A Helical Minibinder Against a Dinitrogenase Cofactor Biosynthesis Domain

The starting design is a helical minibinder of 78 residues that sits mainly against the loops of its target, a dinitrogenase iron-molybdenum cofactor biosynthesis domain-containing protein from Thermodesulfobacteriota. All structures and binding effects described here are computed predictions rather than measurements.

Target sequence: MKIAVSSEGPGLDSMVDPRFGRAAGFVLVDTDSMAAEYLDNGASQILAQGAGIETAERLAVAGIRAVLSGYVGPKAFAALQAADIAVYQDLDGRSVREAVRCYLEGGVTAADAPNKQA

Starting design: SAEEEKYRAELSLLLEHAEEIEEEEVFADLKWFARQLGLEAVLERMEEMGRIKGAKSPEYAALVERLIARLRAWAAAQ

A model of the two together, with the target as the first chain:
Amino acid sequence: MKIAVSSEGPGLDSMVDPRFGRAAGFVLVDTDSMAAEYLDNGASQILAQGAGIETAERLAVAGIRAVLSGYVGPKAFAALQAADIAVYQDLDGRSVREAVRCYLEGGVTAADAPNKQA
Amino acid sequence: SAEEEKYRAELSLLLEHAEEIEEEEVFADLKWFARQLGLEAVLERMEEMGRIKGAKSPEYAALVERLIARLRAWAAAQ
């Protein structure tokens, strides 16, 4: 299956982006082959309402089944859930590689609501 | 650099409209900007905007003071 990690850059050694909708991009990982690719999110307008919803829709079209990110706001969270995409939050502060490893090892629990950040 | 100038402009735009964005989303953006521009540059701009817009909006001033405190606490824990 395919997962997406919000990322400050294109490689697995990039840090997880604390943002979801306005993240710099996403590292897309196929968990069966471990192949990774990068989806540039582009510079969404900082004021564009619905950036998180638009990003959620792009990931659904890309066949993503789980998102690993920092903060996922309520509207984006609802859009991801409507697309049957599991949401894993508060993963910023570590590399994309570390976040993927935690996910694969079962060290994270899917959220059922947006988390308040520390 | 041209990249830093872009991020500074985006930070200013975020702060100009911070009351229109969910506070947790603003905070996530601020953490990201702090990683790109450095903590002190972000705090300086927040304090400046707090003075400018906060002069006419106590709600804005309170929001910015709250975000500054949260961002300082976050940075101290890194």
């Amino acid at each position: 299956m395919k997962i997406a990690v919000s990322s400050e850059g294109p490689g697995l050694d990039s840090m997880v982006d604390p943002r979801f909708g306005r993240a710099a991009g996403f590292v897309l990982v196929d968990t069966d082959s471990m192949a990774a690719e990068y989806l540039d999110n582009g510079a969404s307008q900082i004021l564009a309402q619905g950036a998180g919803i638009e990003t959620a829709e792009r990931l659904a079209v890309a066949g993503i089944r789980a998102v690993l990110s920092g903060y996922v706001g309520p509207k984006a969270f609802a859009a991801l859930q409507a697309a049957d995409i599991a949401v894993y939050q508060d993963l910023d502060g570590r590399s994309v590689r570390e976040a993927v490893r935690c996910y694969l090892e079962g060290g994270v629990t899917a959220a059922d609501a947006p988390n308040k950040q520390a | 650099s041209a990249e830093e100038e872009k991020y500074r402009a985006e930070l200013s735009l975020l702060l100009e409209h911070a009351e229109e964005i969910e506070e947790e989303e603003v905070f996530a953006d601020l953490k990201w900007f702090a990683r790109q521009l450095g903590l002190e540059a972000v705090l300086e701009r927040m304090e400046e905007m707090g003075r400018i817009k906060g002069a006419k909006s106590p709600e804005y001033a309170a929001l910015v003071e709250r975000l500054i405190a949260r961002l300082r606490a976050w940075a101290a824990a890194q």

The binder's second helix supplies most of the interface. Its Glu24, Phe27 and Lys31 gather around target Gln117, while Ala28 and Trp32 rest against target Pro18. Salt bridges join binder Glu25 and Asp29 to target Arg22, Lys31 to target Asp92, and Arg35 to target Glu8. Leu13, Leu14 and His17 of the first helix, with Phe33 of the second, cover target Ile46 and Leu47. Between these helices, Glu22 reaches target Tyr71 and Pro74. Every substitution below is in the binder, and the starting design is the first running best.

(1) The design with alanine 28 to methionine and aspartate 29 to tryptophan is predicted to be a far worse binder than the running best. In the second helix, Ala28 originally lies against target Pro18, and Asp29 meets target Arg19 and Arg22. The variant cannot be placed reliably on the target. Two bulky side chains may crowd this closely fitting surface, though their separate effects are unknown.

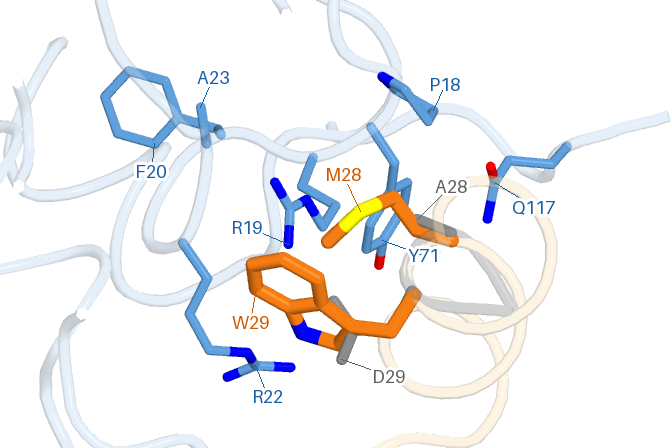
Alanine 28 to methionine and aspartate 29 to tryptophan, overlaid on the earlier pose near target Pro18, Arg19 and Arg22, with old side chains gray, new ones orange and target residues blue. Here and below, any dashes link polar atoms that lie close in one sampled model; the text follows the consensus of the predictions, so the two can differ.

(2) The next substitutions are leucine 13 to lysine and arginine 70 to glycine. Predicted affinity worsens sharply. Beforehand, Leu13 leans on target Leu47, and Arg70 in the fourth helix grazes target Gln117; afterwards, the binding arrangement is uncertain. Lysine would bring charge to a hydrophobic contact and glycine could loosen its helix, so either may be responsible.

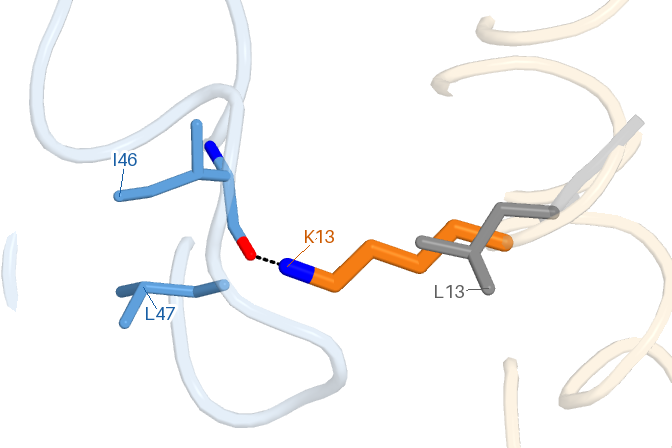
Leucine 13 to lysine, beside target Ile46 and Leu47.

(3) The binder bearing leucine 13 to glutamate and glutamate 25 to aspartate is expected to underperform the running best by a wide margin. No dependable complex emerges. A carboxylate is probably a poor replacement for leucine against target Leu47, and the shorter aspartate may struggle to preserve the salt bridge from position 25 to target Arg22.

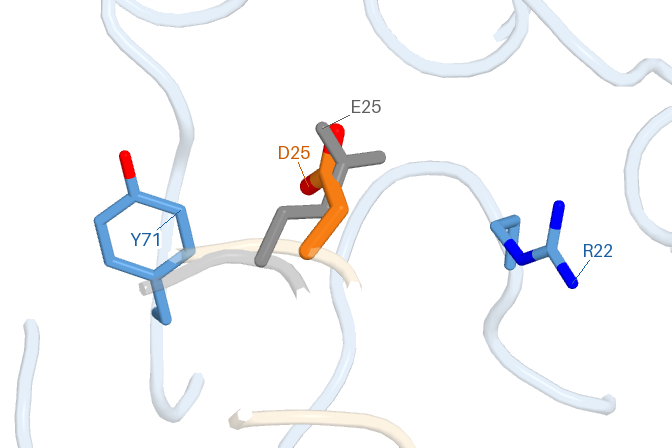
Glutamate 25 to aspartate, near target Arg22 and Tyr71.

(4) Modelling suggests that alanine 2 to glutamate with glutamate 22 to aspartate enhances recognition of the target. Position 2, in the first helix, makes no lasting contact in either form. In the loop, Asp22 keeps the hydrogen bond to target Tyr71 but gives up packing against target Tyr71 and Pro74. A shorter side chain may hold that bond with less loss of freedom, or Glu2 may stabilize the start of its helix. Both substitutions are carried forward.

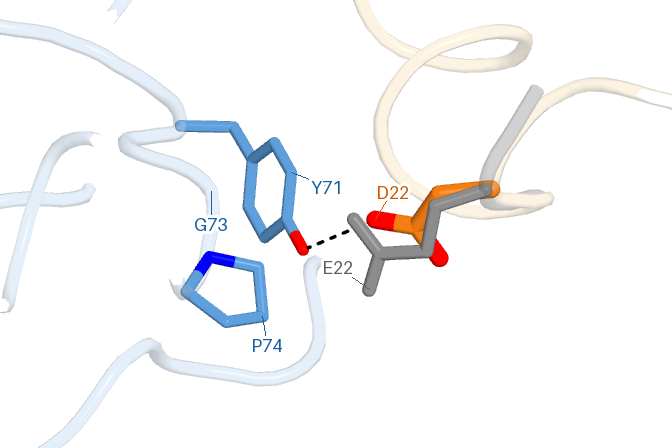
Glutamate 22 to aspartate, with target Tyr71, Gly73 and Pro74.

(5) With phenylalanine 27 to tyrosine and arginine 70 to asparagine installed, the design is predicted to be a greatly inferior binder. In the running best, Phe27 presses against target Gln117 and Arg70 hydrogen-bonds to that residue's backbone. The variant's placement is unresolved. Asparagine may be too short to reach the backbone, and the added hydroxyl at position 27 may be hard to accommodate.

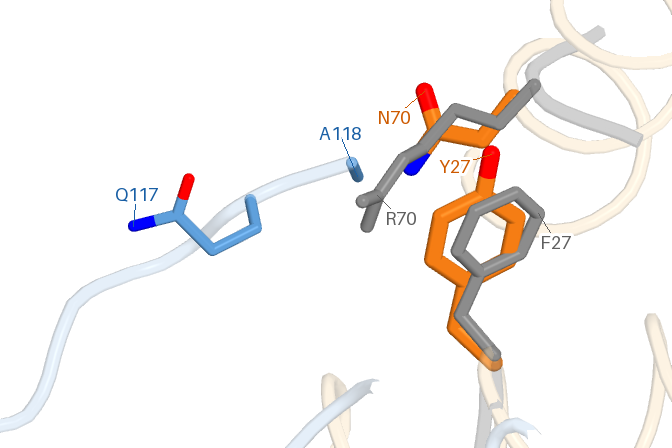
Phenylalanine 27 to tyrosine and arginine 70 to asparagine, around target Gln117 and Ala118.

(6) For tryptophan 32 to arginine, computed affinity sinks far below that of the running best. Trp32, in the second helix, spreads its ring across target Glu8, Pro18 and Arg19, whereas the arginine design has no well-defined position on the target. This single substitution suggests that the site favors an aromatic surface over a flexible cation, which target Arg19 may also repel.

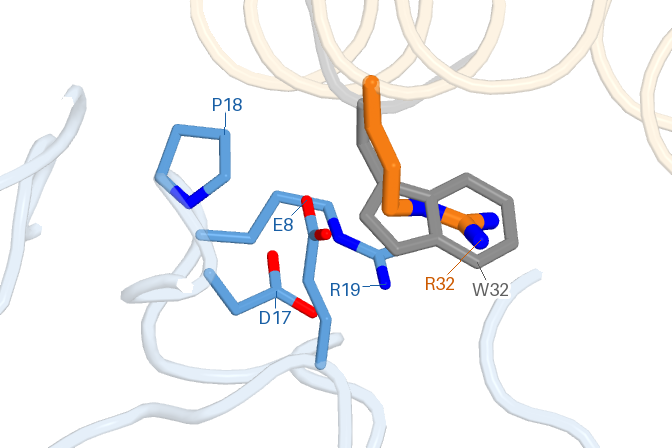
Tryptophan 32 to arginine, among target Glu8, Asp17, Pro18 and Arg19.

(7) The design with phenylalanine 33 to asparagine and arginine 35 to glycine is modelled as a worse binder than the running best. Both second-helix positions disengage: 33 from target Ile46, and 35 from target Met15 and its salt-bridge partner Glu8. Binder Leu13 also loses contact with target Leu47. Reduced hydrophobic cover, the missing charge pair and glycine's flexibility could all contribute.

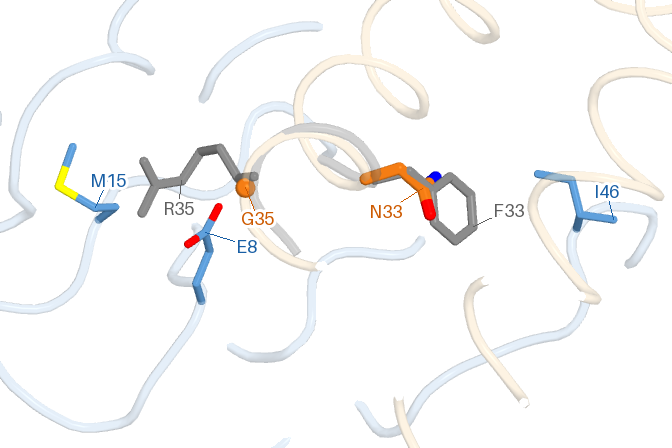
Phenylalanine 33 to asparagine and arginine 35 to glycine, with target Glu8, Met15 and Ile46.

(8) The next substitution is tryptophan 32 to tyrosine. Predicted affinity improves. Tyr32 retains the packing against target Glu8, Pro18 and Arg19 and extends it to Asp17, while binder Leu13 gains contact with target Ile46. A smaller ring with a polar tip plausibly suits a site where proline is surrounded by charged residues. Tyr32 joins the running best.

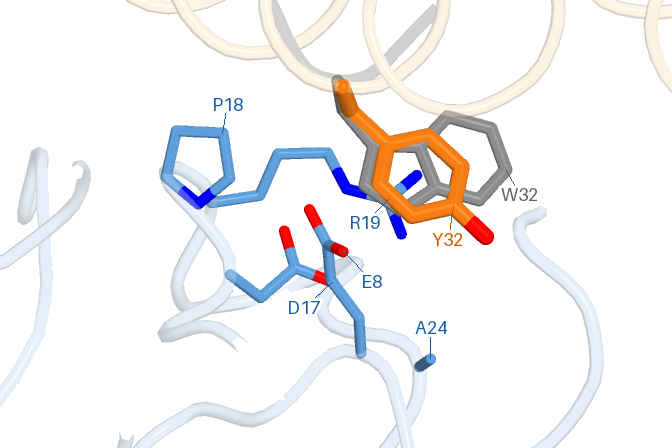
Tryptophan 32 to tyrosine, among target Glu8, Asp17, Pro18 and Arg19.

(9) The binder bearing glutamate 24 to aspartate and arginine 35 to tyrosine is expected to fall well short of the running best. Glu24 lies along target Tyr71 and Lys116 and hydrogen-bonds with target Gln117 through both backbone and side chain; Arg35 pairs with target Glu8. The variant yields no trustworthy pose. Aspartate may lack the reach for the Gln117 network, and tyrosine cannot replace a salt bridge.

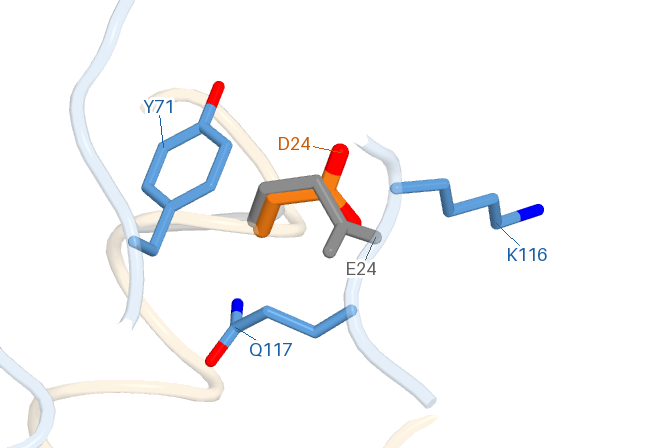
Glutamate 24 to aspartate, overlaid on the earlier pose beside target Tyr71, Lys116 and Gln117.

(10) Modelling suggests that alanine 28 to isoleucine severely hinders recognition of the target. Where alanine meets target Pro18, isoleucine also reaches Arg19 and Tyr71, and the binder shifts. New contacts form with target Ala48 and Gln49, but binder Leu14 and His17 leave target Ile46 and Leu47, and the Glu24 backbone loses its bond to target Gln117. The branched side chain appears to act as a wedge, gaining local contact at the expense of the wider fit.

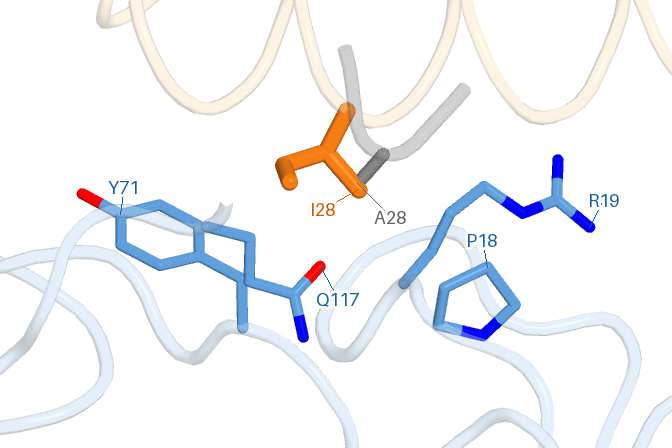
Alanine 28 to isoleucine, near target Pro18, Arg19 and Tyr71.

(11) With isoleucine 21 to valine and tyrosine 32 to tryptophan installed, the design is predicted to be an inferior binder. Loop position 21 merely trades a faint contact with target Ile46 for one with Leu47. Trp32 keeps target Pro18 and Arg19 but loses Glu8 and Asp17, while binder Glu10 gains target Ile46. The result agrees with the preference for tyrosine in design 8, although valine may share the cost.

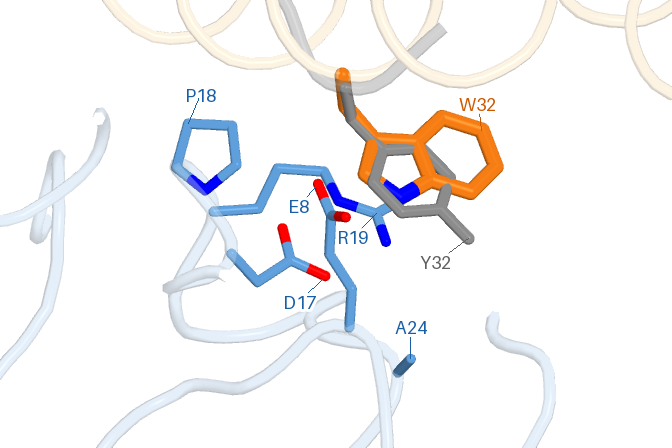
Tyrosine 32 to tryptophan, with target Glu8, Asp17, Pro18 and Arg19.

(12) For leucine 13 to tyrosine with glutamine 36 to serine, computed affinity falls below that of the running best. Tyr13 covers target Ile46 and Leu47, where leucine meets only Ile46. In the second helix, Ser36 loses glutamine's marginal contact with target Glu8. These contacts do not readily explain the decline.

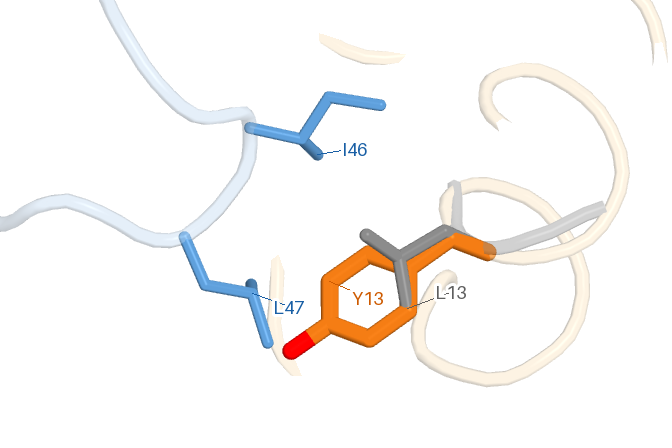
Leucine 13 to tyrosine, beside target Ile46 and Leu47.

(13) The design with glutamine 36 to lysine is predicted to be a worse binder than the running best. Glutamine only brushes target Glu8, whereas lysine lies against it and forms a salt bridge, so the contacts alone do not account for the loss. The cost of desolvating lysine, or repulsion from neighboring binder Arg35, may outweigh the new pairing.

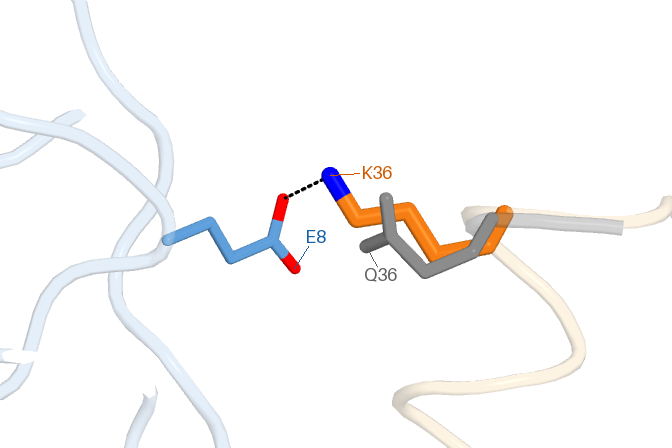
Glutamine 36 to lysine, next to target Glu8.

(14) The next substitutions are leucine 13 to methionine and aspartate 29 to serine. Predicted affinity improves. Position 13 moves its contact from target Ile46 to Leu47, while position 29 gives up its salt bridge to target Arg22 and only skims Arg19. Flexible methionine may fit the hydrophobic patch better, and the bridge may be dispensable because binder Glu25 also pairs with target Arg22. Neither substitution is tested alone, and both are carried forward.

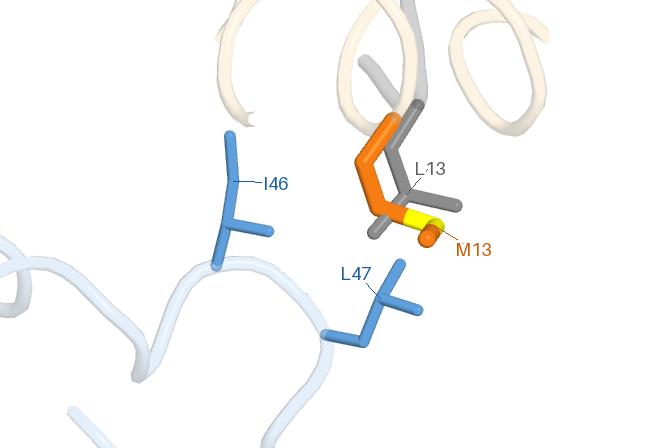
Leucine 13 to methionine, beside target Ile46 and Leu47.

(15) The binder bearing histidine 17 to phenylalanine and serine 29 to aspartate is expected to underperform the running best by a large margin. In the first helix, Phe17 rests on target Leu47 as histidine does. Asp29 settles against target Arg19 and restores the salt bridge to Arg22. The contacts leave the decline unexplained, and either substitution could cause it.

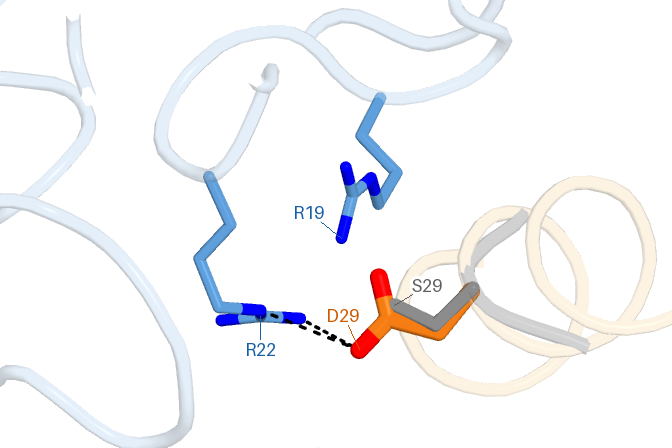
Serine 29 to aspartate, near target Arg19 and Arg22.

(16) Modelling suggests that glutamine 36 to lysine, now alongside Met13 and Ser29, hinders recognition of the target. Here glutamine hydrogen-bonds to target Glu8, and lysine replaces that bond with packing and a salt bridge. Together with design 13, this suggests that the neutral amide suits the position better than a positive charge, despite the acidic partner.

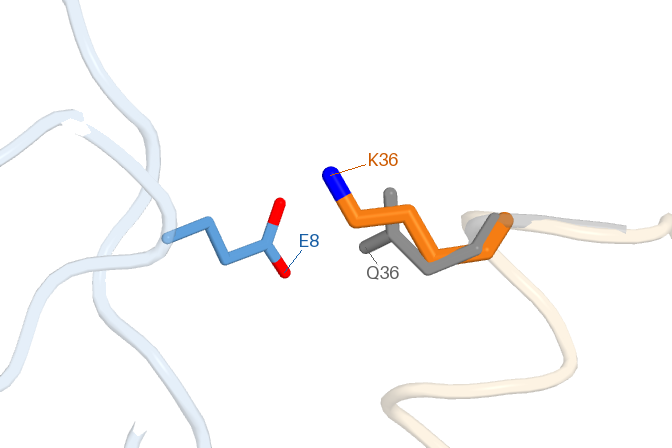
Glutamine 36 to lysine, shown with target Glu8.

(17) With histidine 17 to glutamine and glutamine 36 to lysine installed, the design is predicted to be an inferior binder. Position 17 leaves target Leu47 for a glancing contact with Ala48, and binder Leu14 loses target Ile46. Lys36 again swaps a hydrogen bond for a salt bridge to target Glu8. Thinner hydrophobic cover may matter, but lysine is unfavorable alone, so the effect of Gln17 remains uncertain.

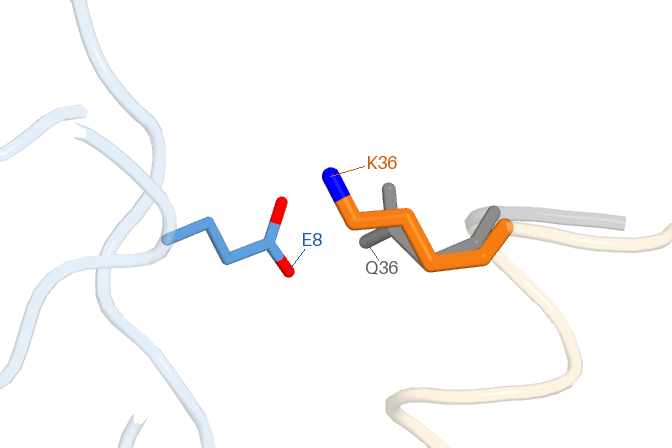
Glutamine 36 to lysine, beside target Glu8.

(18) For arginine 70 to leucine, computed affinity drops far below that of the running best. Leucine's side chain cannot supply arginine's hydrogen bond to the backbone of target Gln117. The loss spreads: binder Glu24 forfeits part of its hydrogen bonding to Gln117, and binder Phe27 no longer lies against it. Arg70 thus appears to hold the end of the target chain where the second helix can grip it.

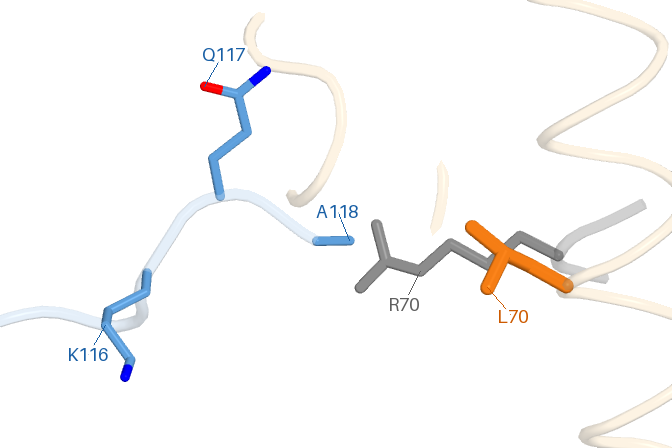
Arginine 70 to leucine, near target Lys116, Gln117 and Ala118.

The best design overall is design 14, which has a confidently modelled interface and is predicted to bind far better than the starting design. It carries alanine 2 to glutamate, leucine 13 to methionine, glutamate 22 to aspartate, aspartate 29 to serine and tryptophan 32 to tyrosine.

Final design: SEEEEKYRAELSMLLEHAEEIDEEEVFASLKYFARQLGLEAVLERMEEMGRIKGAKSPEYAALVERLIARLRAWAAAQ

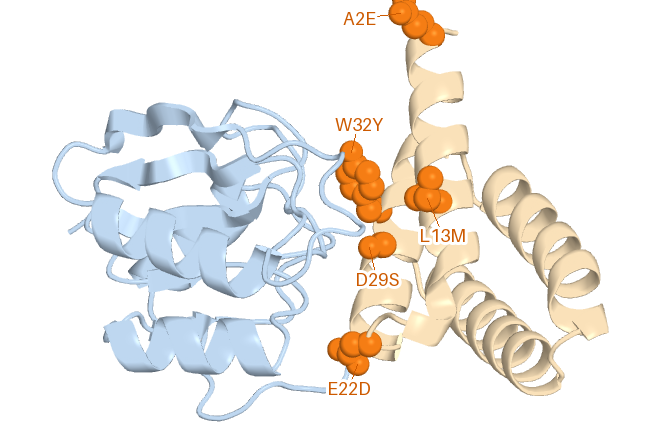
The whole final complex, with the target pale blue, the binder pale orange and side chains that differ from the start as orange spheres.

The predictions favor a binder that fits closely over target Pro18 and Arg19, with a small residue at position 28 and an aromatic one at 32, where tyrosine is preferred to tryptophan. They also favor surrounding target Gln117 with Glu24, Phe27, Lys31 and a long hydrogen-bond donor, Arg70. At target Glu8, the preferred pairing is a charged Arg35 with a neutral Gln36. Single substitutions support the choices at 28, 32, 36 and 70; the rest are inferred from contacts and paired changes.

Elsewhere, the favored binder covers target Ile46 and Leu47 with hydrophobic Met13 and Leu14 and the ring of His17. Its Asp22 hydrogen-bonds to target Tyr71, its Glu25 and Lys31 pair with target Arg22 and Asp92, and serine suffices at 29. The predictions argue against bulk at 28, arginine at 32, lysine at 36 and leucine at 70, and, less certainly, against charge at 13 or shorter acids at 24 and 25. On this surface, an added contact or salt bridge does not by itself improve predicted binding.